The target is a DUF1330 domain-containing protein from Streptomyces.

Target sequence: MAVTYLMLARLPEGGLDAFDAYEGAVLPLLAEYGGHLERRLRTLDDQVEAHLITFPTSEDLAAYRADPRRSAAAPLLESSGAAVELLAVRDV

Starting minibinder: MTEEELEKARGYVKFIRENPDDPDSRIKVKAFMEIMKKNPKGDSDEELRLNKAFVILSDRLGMYFI

A model of the two together, with the target as the first chain:
């Protein structure tokens, strides 16, 4: 069953460069697991970024999340100081 | 991973799993990330299993997201 997630990241002052580097390393990996970045949005004040992401199955999401290249990039996410929420969503 | 890195990684995952509320668990998550930075391919079944466990445990600590 296809799964859709809304990711919300709140970015502290000075965290944007590391956050962008993290996203540049991990977002290209989505396609290898059938994932799609449907929307990537950032608030006009650069304080919040939102992703709408779909995968063909929850197993594909789990495989993407378990990709060693994501773990290798994780220090960039840590350096960014981003506070992240991941919300499972559906169309209404 | 070298054998030394594997032994450390095994220990980090075990500690985090057994001690989720210990502040040292967050330190060990960061130490695991540094091992993975050096080993991005995950070339063995054990490396892949350790990384999968790490992802689950990091999520529970609020440290590793999409």
């Amino acid at each position: 069953m296809a799964v859709t997630y809304l990711m919300l990241a709140r970015l502290p002052e000075g965290g944007l460069d590391a956050f962008d580097a993290y996203e540049g390393a991990v977002l290209p990996l989505l396609a290898e697991y059938g994932g799609h970045l449907e929307r990537r949005l950032r608030t006009l004040d650069d304080q919040v970024e939102a992703h709408l992401i779909t995968f063909p199955t929850s197993e594909d999401l789990a495989a993407y999340r378990a990709d060693p290249r994501r773990s290798a990039a994780a220090p960039l996410l840590e350096s960014s100081g981003a506070a992240v929420e991941l919300l499972a969503v559906r169309d209404v | 991973m070298t054998e030394e890195e594997l032994e450390k990684a095994r220990g980090y995952v075990k500690f985090i799993r057994e001690n989720p509320d210990d502040p040292d668990s967050r330190i060990k998550v960061k130490a695991f990330m540094e091992i993975m930075k050096k080993n991005p391919k995950g070339d063995s079944d054990e490396e892949l299993r350790l990384n999968k466990a790490f992802v689950i445990l990091s999520d529970r600590l609020g440290m590793y997201f999409i």

All structures and outcomes described here are computed predictions, and none has been checked by experiment.

## Step 1: Asn51

Tyrosine in place of Asn51, in the binder's third helix, is a predicted loss. The asparagine hydrogen-bonds to the target's Ser71 and to the backbone of its Ala66. With tyrosine the binder cannot be placed reliably, perhaps because the ring is too large for this close polar fit.

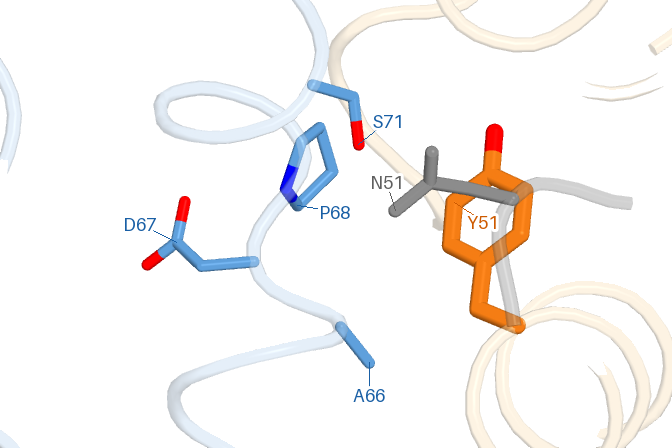
Tyrosine (orange) in place of Asn51 (gray), with target Ala66, Asp67, Pro68 and Ser71 (blue). In every panel, a dashed line is a polar contact in that particular model; the discussion ignores those that don't recur across predictions.

## Step 2: Glu34

With tryptophan in place of Glu34, in the second helix, the design is predicted to bind worse. The glutamate only grazes target Pro75, yet the variant has no dependable binding geometry. So faint a contact does not explain the loss.

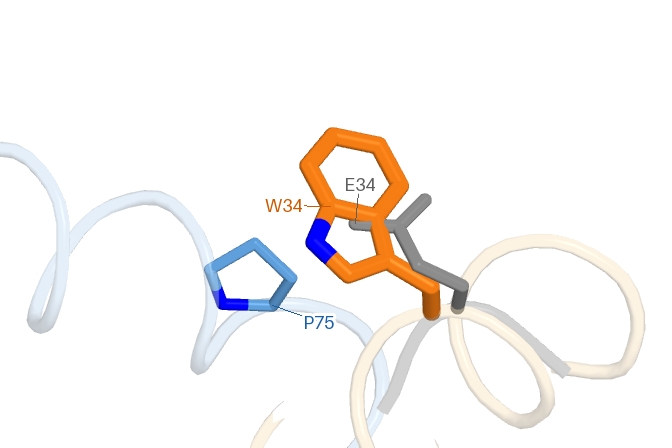
Tryptophan in place of Glu34, with target Pro75.

## Step 3: Val55

Tryptophan in place of Val55 is predicted to be harmful. This third-helix valine rests against target Arg65, and after the mutation the binder's position becomes uncertain. There is probably too little room between the proteins for an indole ring.

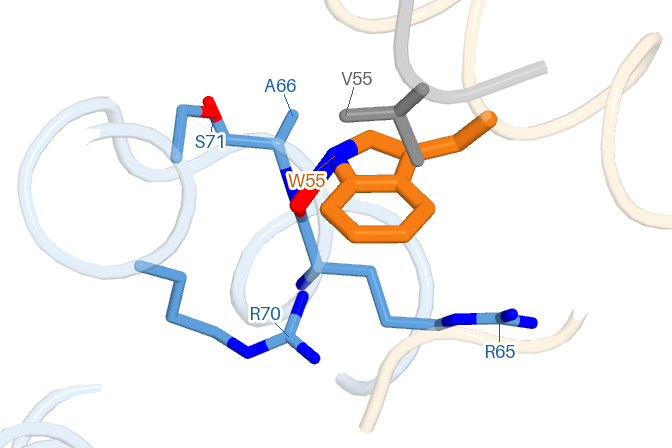
Tryptophan in place of Val55, with target Arg65, Ala66, Arg70 and Ser71.

## Step 4: Ile66

Phenylalanine in place of Ile66, at the tip of the binder's C-terminal tail, brings a large predicted gain and is carried forward. Isoleucine only brushes the target. Phenylalanine settles against the target's strand residues Met7, Ile53 and Leu86 and its helical Leu61 and Arg65, while its backbone hydrogen-bonds to target Tyr22. The ring appears to fill a largely hydrophobic pocket between sheet and helix that the shorter, branched side chain hardly enters.

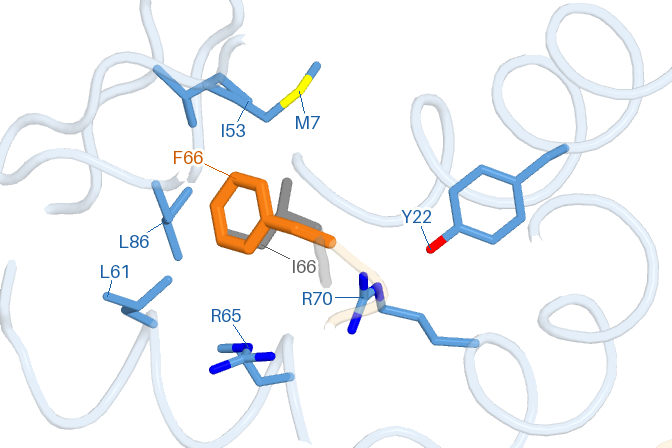
Phenylalanine in place of Ile66, with target Met7, Tyr22, Ile53, Leu61, Arg65, Arg70 and Leu86.

## Step 5: Lys37

Valine in place of Lys37, in the second helix, gives a predicted loss against the best design so far. Lysine skims target Ala72 and Pro75, whereas valine sits firmly on the proline. Elsewhere, binder Phe54 gains packing with target Ser71, but binder Phe65 loses its packing with target Arg70. That change in the tail may outweigh the new contacts.

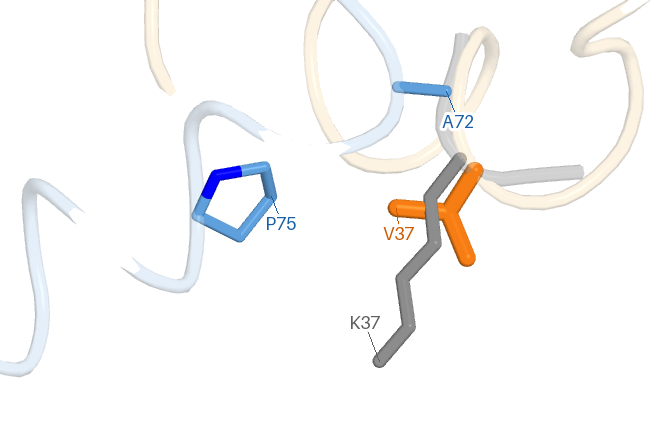
Valine in place of Lys37, with target Ala72 and Pro75.

## Step 6: Asn51

Valine in place of Asn51 is predicted to be very harmful. In the best design so far, the asparagine lies against target Pro68 as well as hydrogen-bonding to Ala66 and Ser71. The valine variant finds no convincing placement. Valine is similar in size but has no polar group, which suggests that this position needs hydrogen bonding as well as a compact shape.

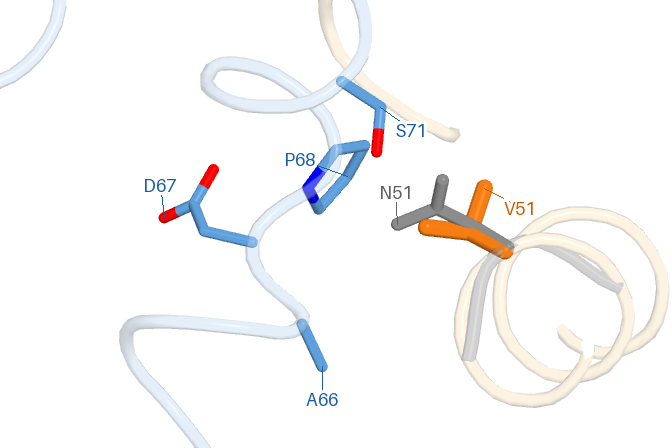
Valine in place of Asn51, overlaid on the earlier design's pose, with target Ala66, Asp67, Pro68 and Ser71.

## Step 7: Asp59

With tyrosine in place of Asp59, in the third helix, the design is predicted to bind far worse. Aspartate forms a salt bridge with target Arg65, which a neutral tyrosine cannot supply, and the variant's binding mode is uncertain. Either the missing charge or the added bulk could be responsible.

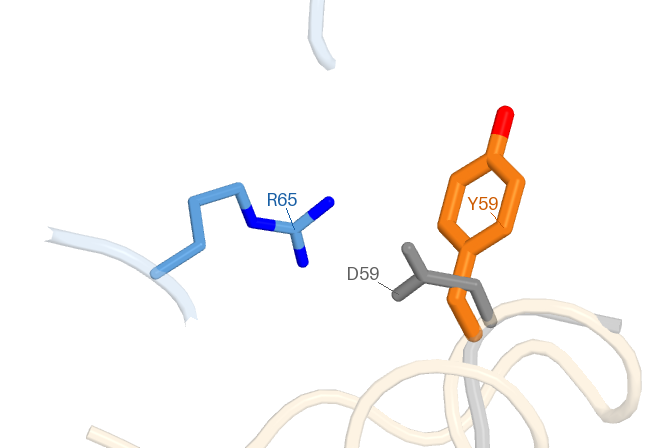
Tyrosine in place of Asp59, overlaid on the earlier design's pose, with target Arg65.

## Step 8: Phe66

Leucine in place of Phe66 is a large predicted loss. On the target, leucine keeps Met7 and picks up Val84 but no longer packs with Ile53, Leu61, Arg65 or Leu86, and its backbone bonds to Arg70 instead of Tyr22. Binder Met33 and Phe65 also lose packing. New contacts, including a salt bridge from binder Lys30 to target Glu78, do not compensate. Like isoleucine, leucine seems too small for the pocket despite being hydrophobic.

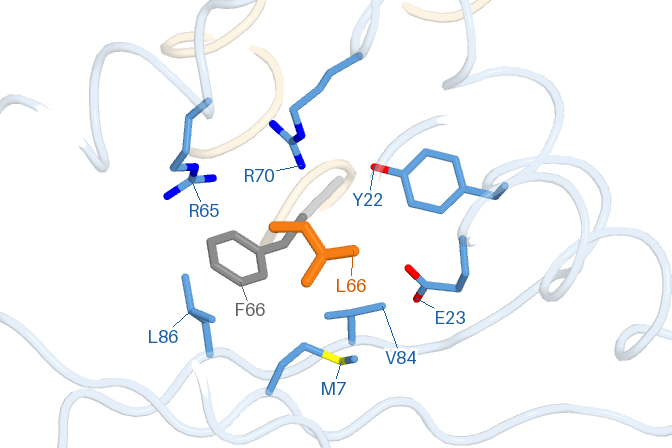
Leucine in place of Phe66, with target Met7, Tyr22, Glu23, Arg65, Arg70, Val84 and Leu86.

## Step 9: Tyr64

Isoleucine in place of the binder's Tyr64 is predicted to be very helpful, and it joins Phe66 in the best design so far. This tail tyrosine makes only glancing contact with target Leu77 and Val84, while isoleucine fits against Val84. Binder Lys37 now leans on target Pro75, and the backbone of binder Phe65 hydrogen-bonds to target Arg65. A compact aliphatic side chain probably suits this nonpolar strand surface and lets the tail seat better.

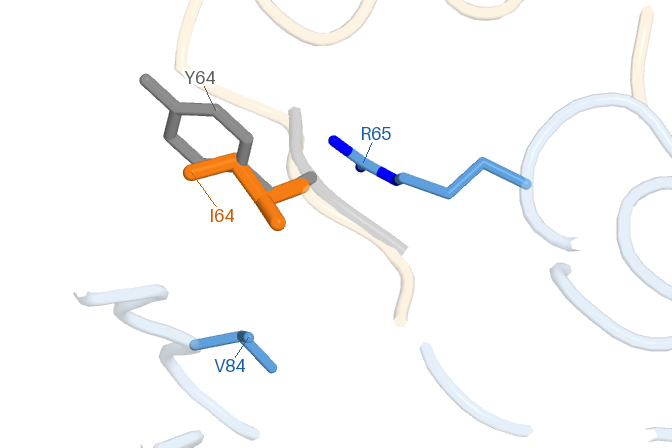
Isoleucine in place of Tyr64, with target Arg65 and Val84.

## Step 10: Lys52

Phenylalanine in place of Lys52, in the third helix, produces a large predicted loss. Both side chains lie against target Ala66, so the ring finds no new partner. Meanwhile the backbone hydrogen bond from binder Phe65 to target Arg65 disappears, suggesting that the stiffer, wider side chain disturbs how the tail sits.

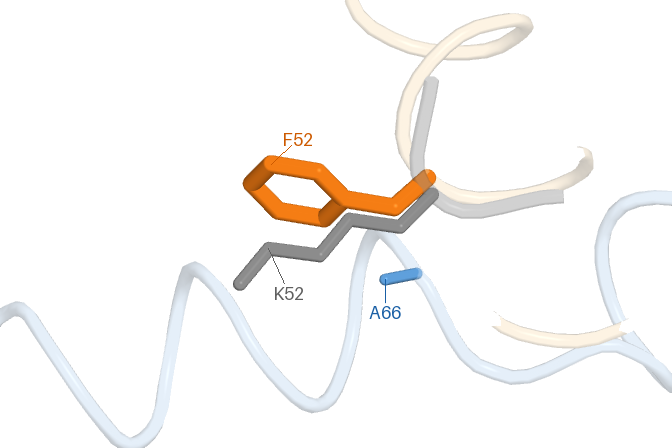
Phenylalanine in place of Lys52, with target Ala66.

## Step 11: Phe54

A design with tyrosine in place of Phe54 is predicted to bind much worse. This third-helix ring scarcely meets target Ser71, yet adding a hydroxyl leaves the complex without a reliable arrangement. The interface contacts do not account for an effect this large.

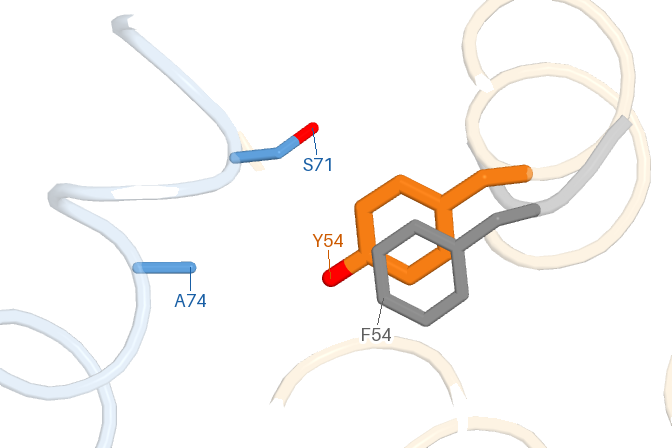
Tyrosine in place of Phe54, with target Ser71 and Ala74.

## Step 12: Phe65

Threonine in place of Phe65, in the tail, is predicted to be very harmful. Phenylalanine covers target Arg70, Ser71 and Ala74, and its backbone hydrogen-bonds to Arg65 and Arg70. Threonine packs only with Ala74 and trades the Arg65 bond for one to target Tyr22. Binder Ile64 also loses its hold on target Val84, so the ring may help position its neighbor as well as cover the target helix.

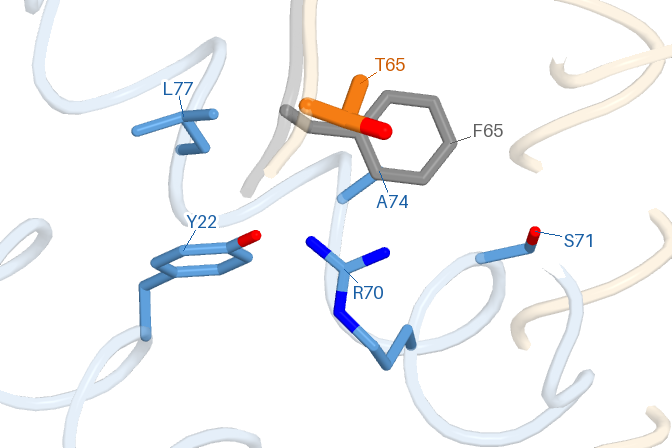
Threonine in place of Phe65, with target Tyr22, Arg70, Ser71, Ala74 and Leu77.

## Step 13: Asp59

For alanine in place of Asp59, the predicted loss is large. The carboxylate that pairs with target Arg65 is gone, and the binder has no well-defined position. Since small alanine and bulky tyrosine both fare badly, the missing salt bridge is a likelier cause than crowding.

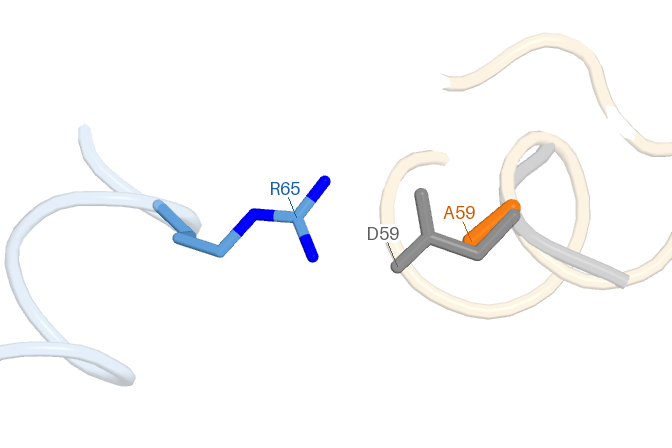
Alanine in place of Asp59, overlaid on the earlier design's pose, with target Arg65.

## Step 14: Asp43

With leucine in place of Asp43, the design is predicted to bind better, and the mutation is kept. The aspartate, in the loop between the second and third helices, has no lasting contact with the target. Leucine reaches target Pro68, and binder Ile64 gains packing with target Leu86. Proline's ring offers a nonpolar surface, and leucine probably extends the cover that binder Met36 and Leu48 give it.

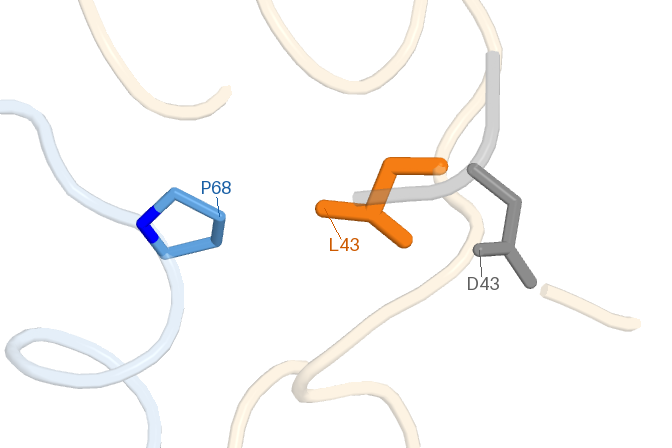
Leucine in place of Asp43, with target Pro68.

## Step 15: Phe65

Glutamate in place of Phe65 gives a large predicted loss. In the best design so far, the ring lies over target Ser71 and Ala74, with its backbone bonded to Arg65 and Arg70. The glutamate variant cannot be positioned with confidence, despite those nearby arginines. Taken with threonine, this suggests that the site prefers a broad nonpolar side chain.

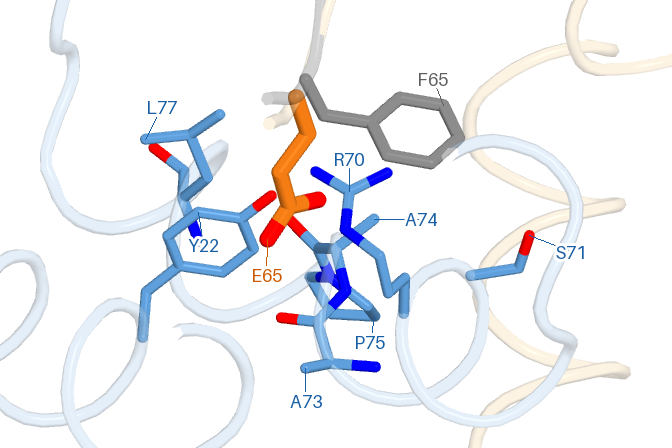
Glutamate in place of Phe65, overlaid on the earlier design's pose, with target Tyr22, Arg70, Ser71, Ala73, Ala74, Pro75 and Leu77.

## Step 16: Asn51

Serine in place of Asn51 is predicted to be strongly harmful. Serine keeps the hydrogen bond to the backbone of target Ala66 but not the one to Ser71. Binder Lys37 and Phe65 also lose packing with target Pro75 and Ser71, respectively. Asparagine's amide seems to bridge its partners in a way that tyrosine, valine and serine cannot.

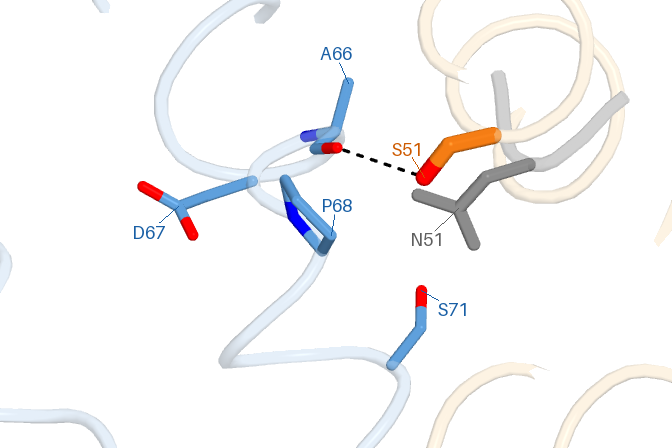
Serine in place of Asn51, with target Ala66, Asp67, Pro68 and Ser71.

## Step 17: Leu43

With arginine in place of Leu43, the design is predicted to bind far worse. Leucine's contact with target Pro68 is lost, and arginine finds no steady partner. Neither it nor the original aspartate engages the target, which points to a preference for a nonpolar side chain over either charge.

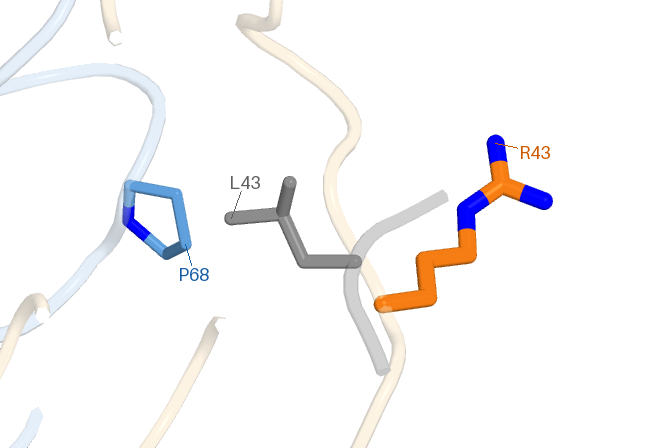
Arginine in place of Leu43, with target Pro68.

## The best design

The best design overall comes from step 14 and is predicted to bind far better than the start. It carries leucine in place of Asp43, isoleucine in place of Tyr64 and phenylalanine in place of Ile66.

Final sequence: MTEEELEKARGYVKFIRENPDDPDSRIKVKAFMEIMKKNPKGLSDEELRLNKAFVILSDRLGMIFF

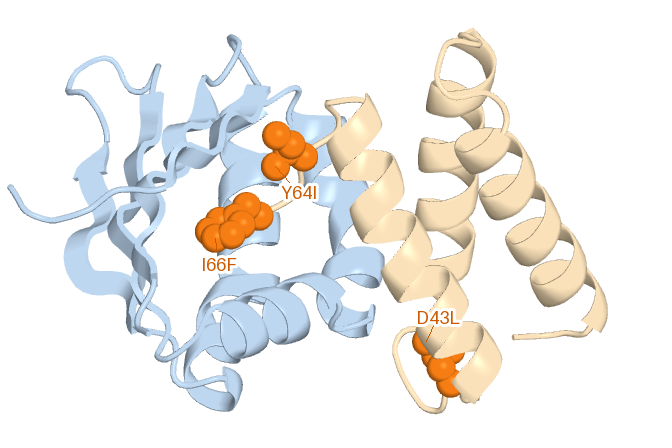
The final complex, with the target in pale blue, the binder in pale orange and the side chains that differ from the start as orange spheres.

## What this target wants

The predictions favor a hydrophobic binder tail: compact Ile64 against target Val84 and Leu86, aromatic Phe65 over target Ser71 and Ala74, and Phe66 in the pocket around target Met7, Ile53 and Leu61. The tail's backbone adds hydrogen bonds to target Tyr22, Arg65 and Arg70.

In the binder's third helix, they favor the amide of Asn51 between target Ala66 and Ser71, and the negative charge of Asp59 opposite target Arg65. Nonpolar packing completes the interface, with binder Met36, Leu43 and Leu48 around target Pro68, and binder Met33 and Lys37 on target Pro75.

They argue against shrinking the binder's Phe66, making position 65 polar, putting a charge at 43, or replacing Asn51 or Asp59. New aromatic rings at 34, 52 and 55, valine at 37 and an added hydroxyl at 54 are also disfavored.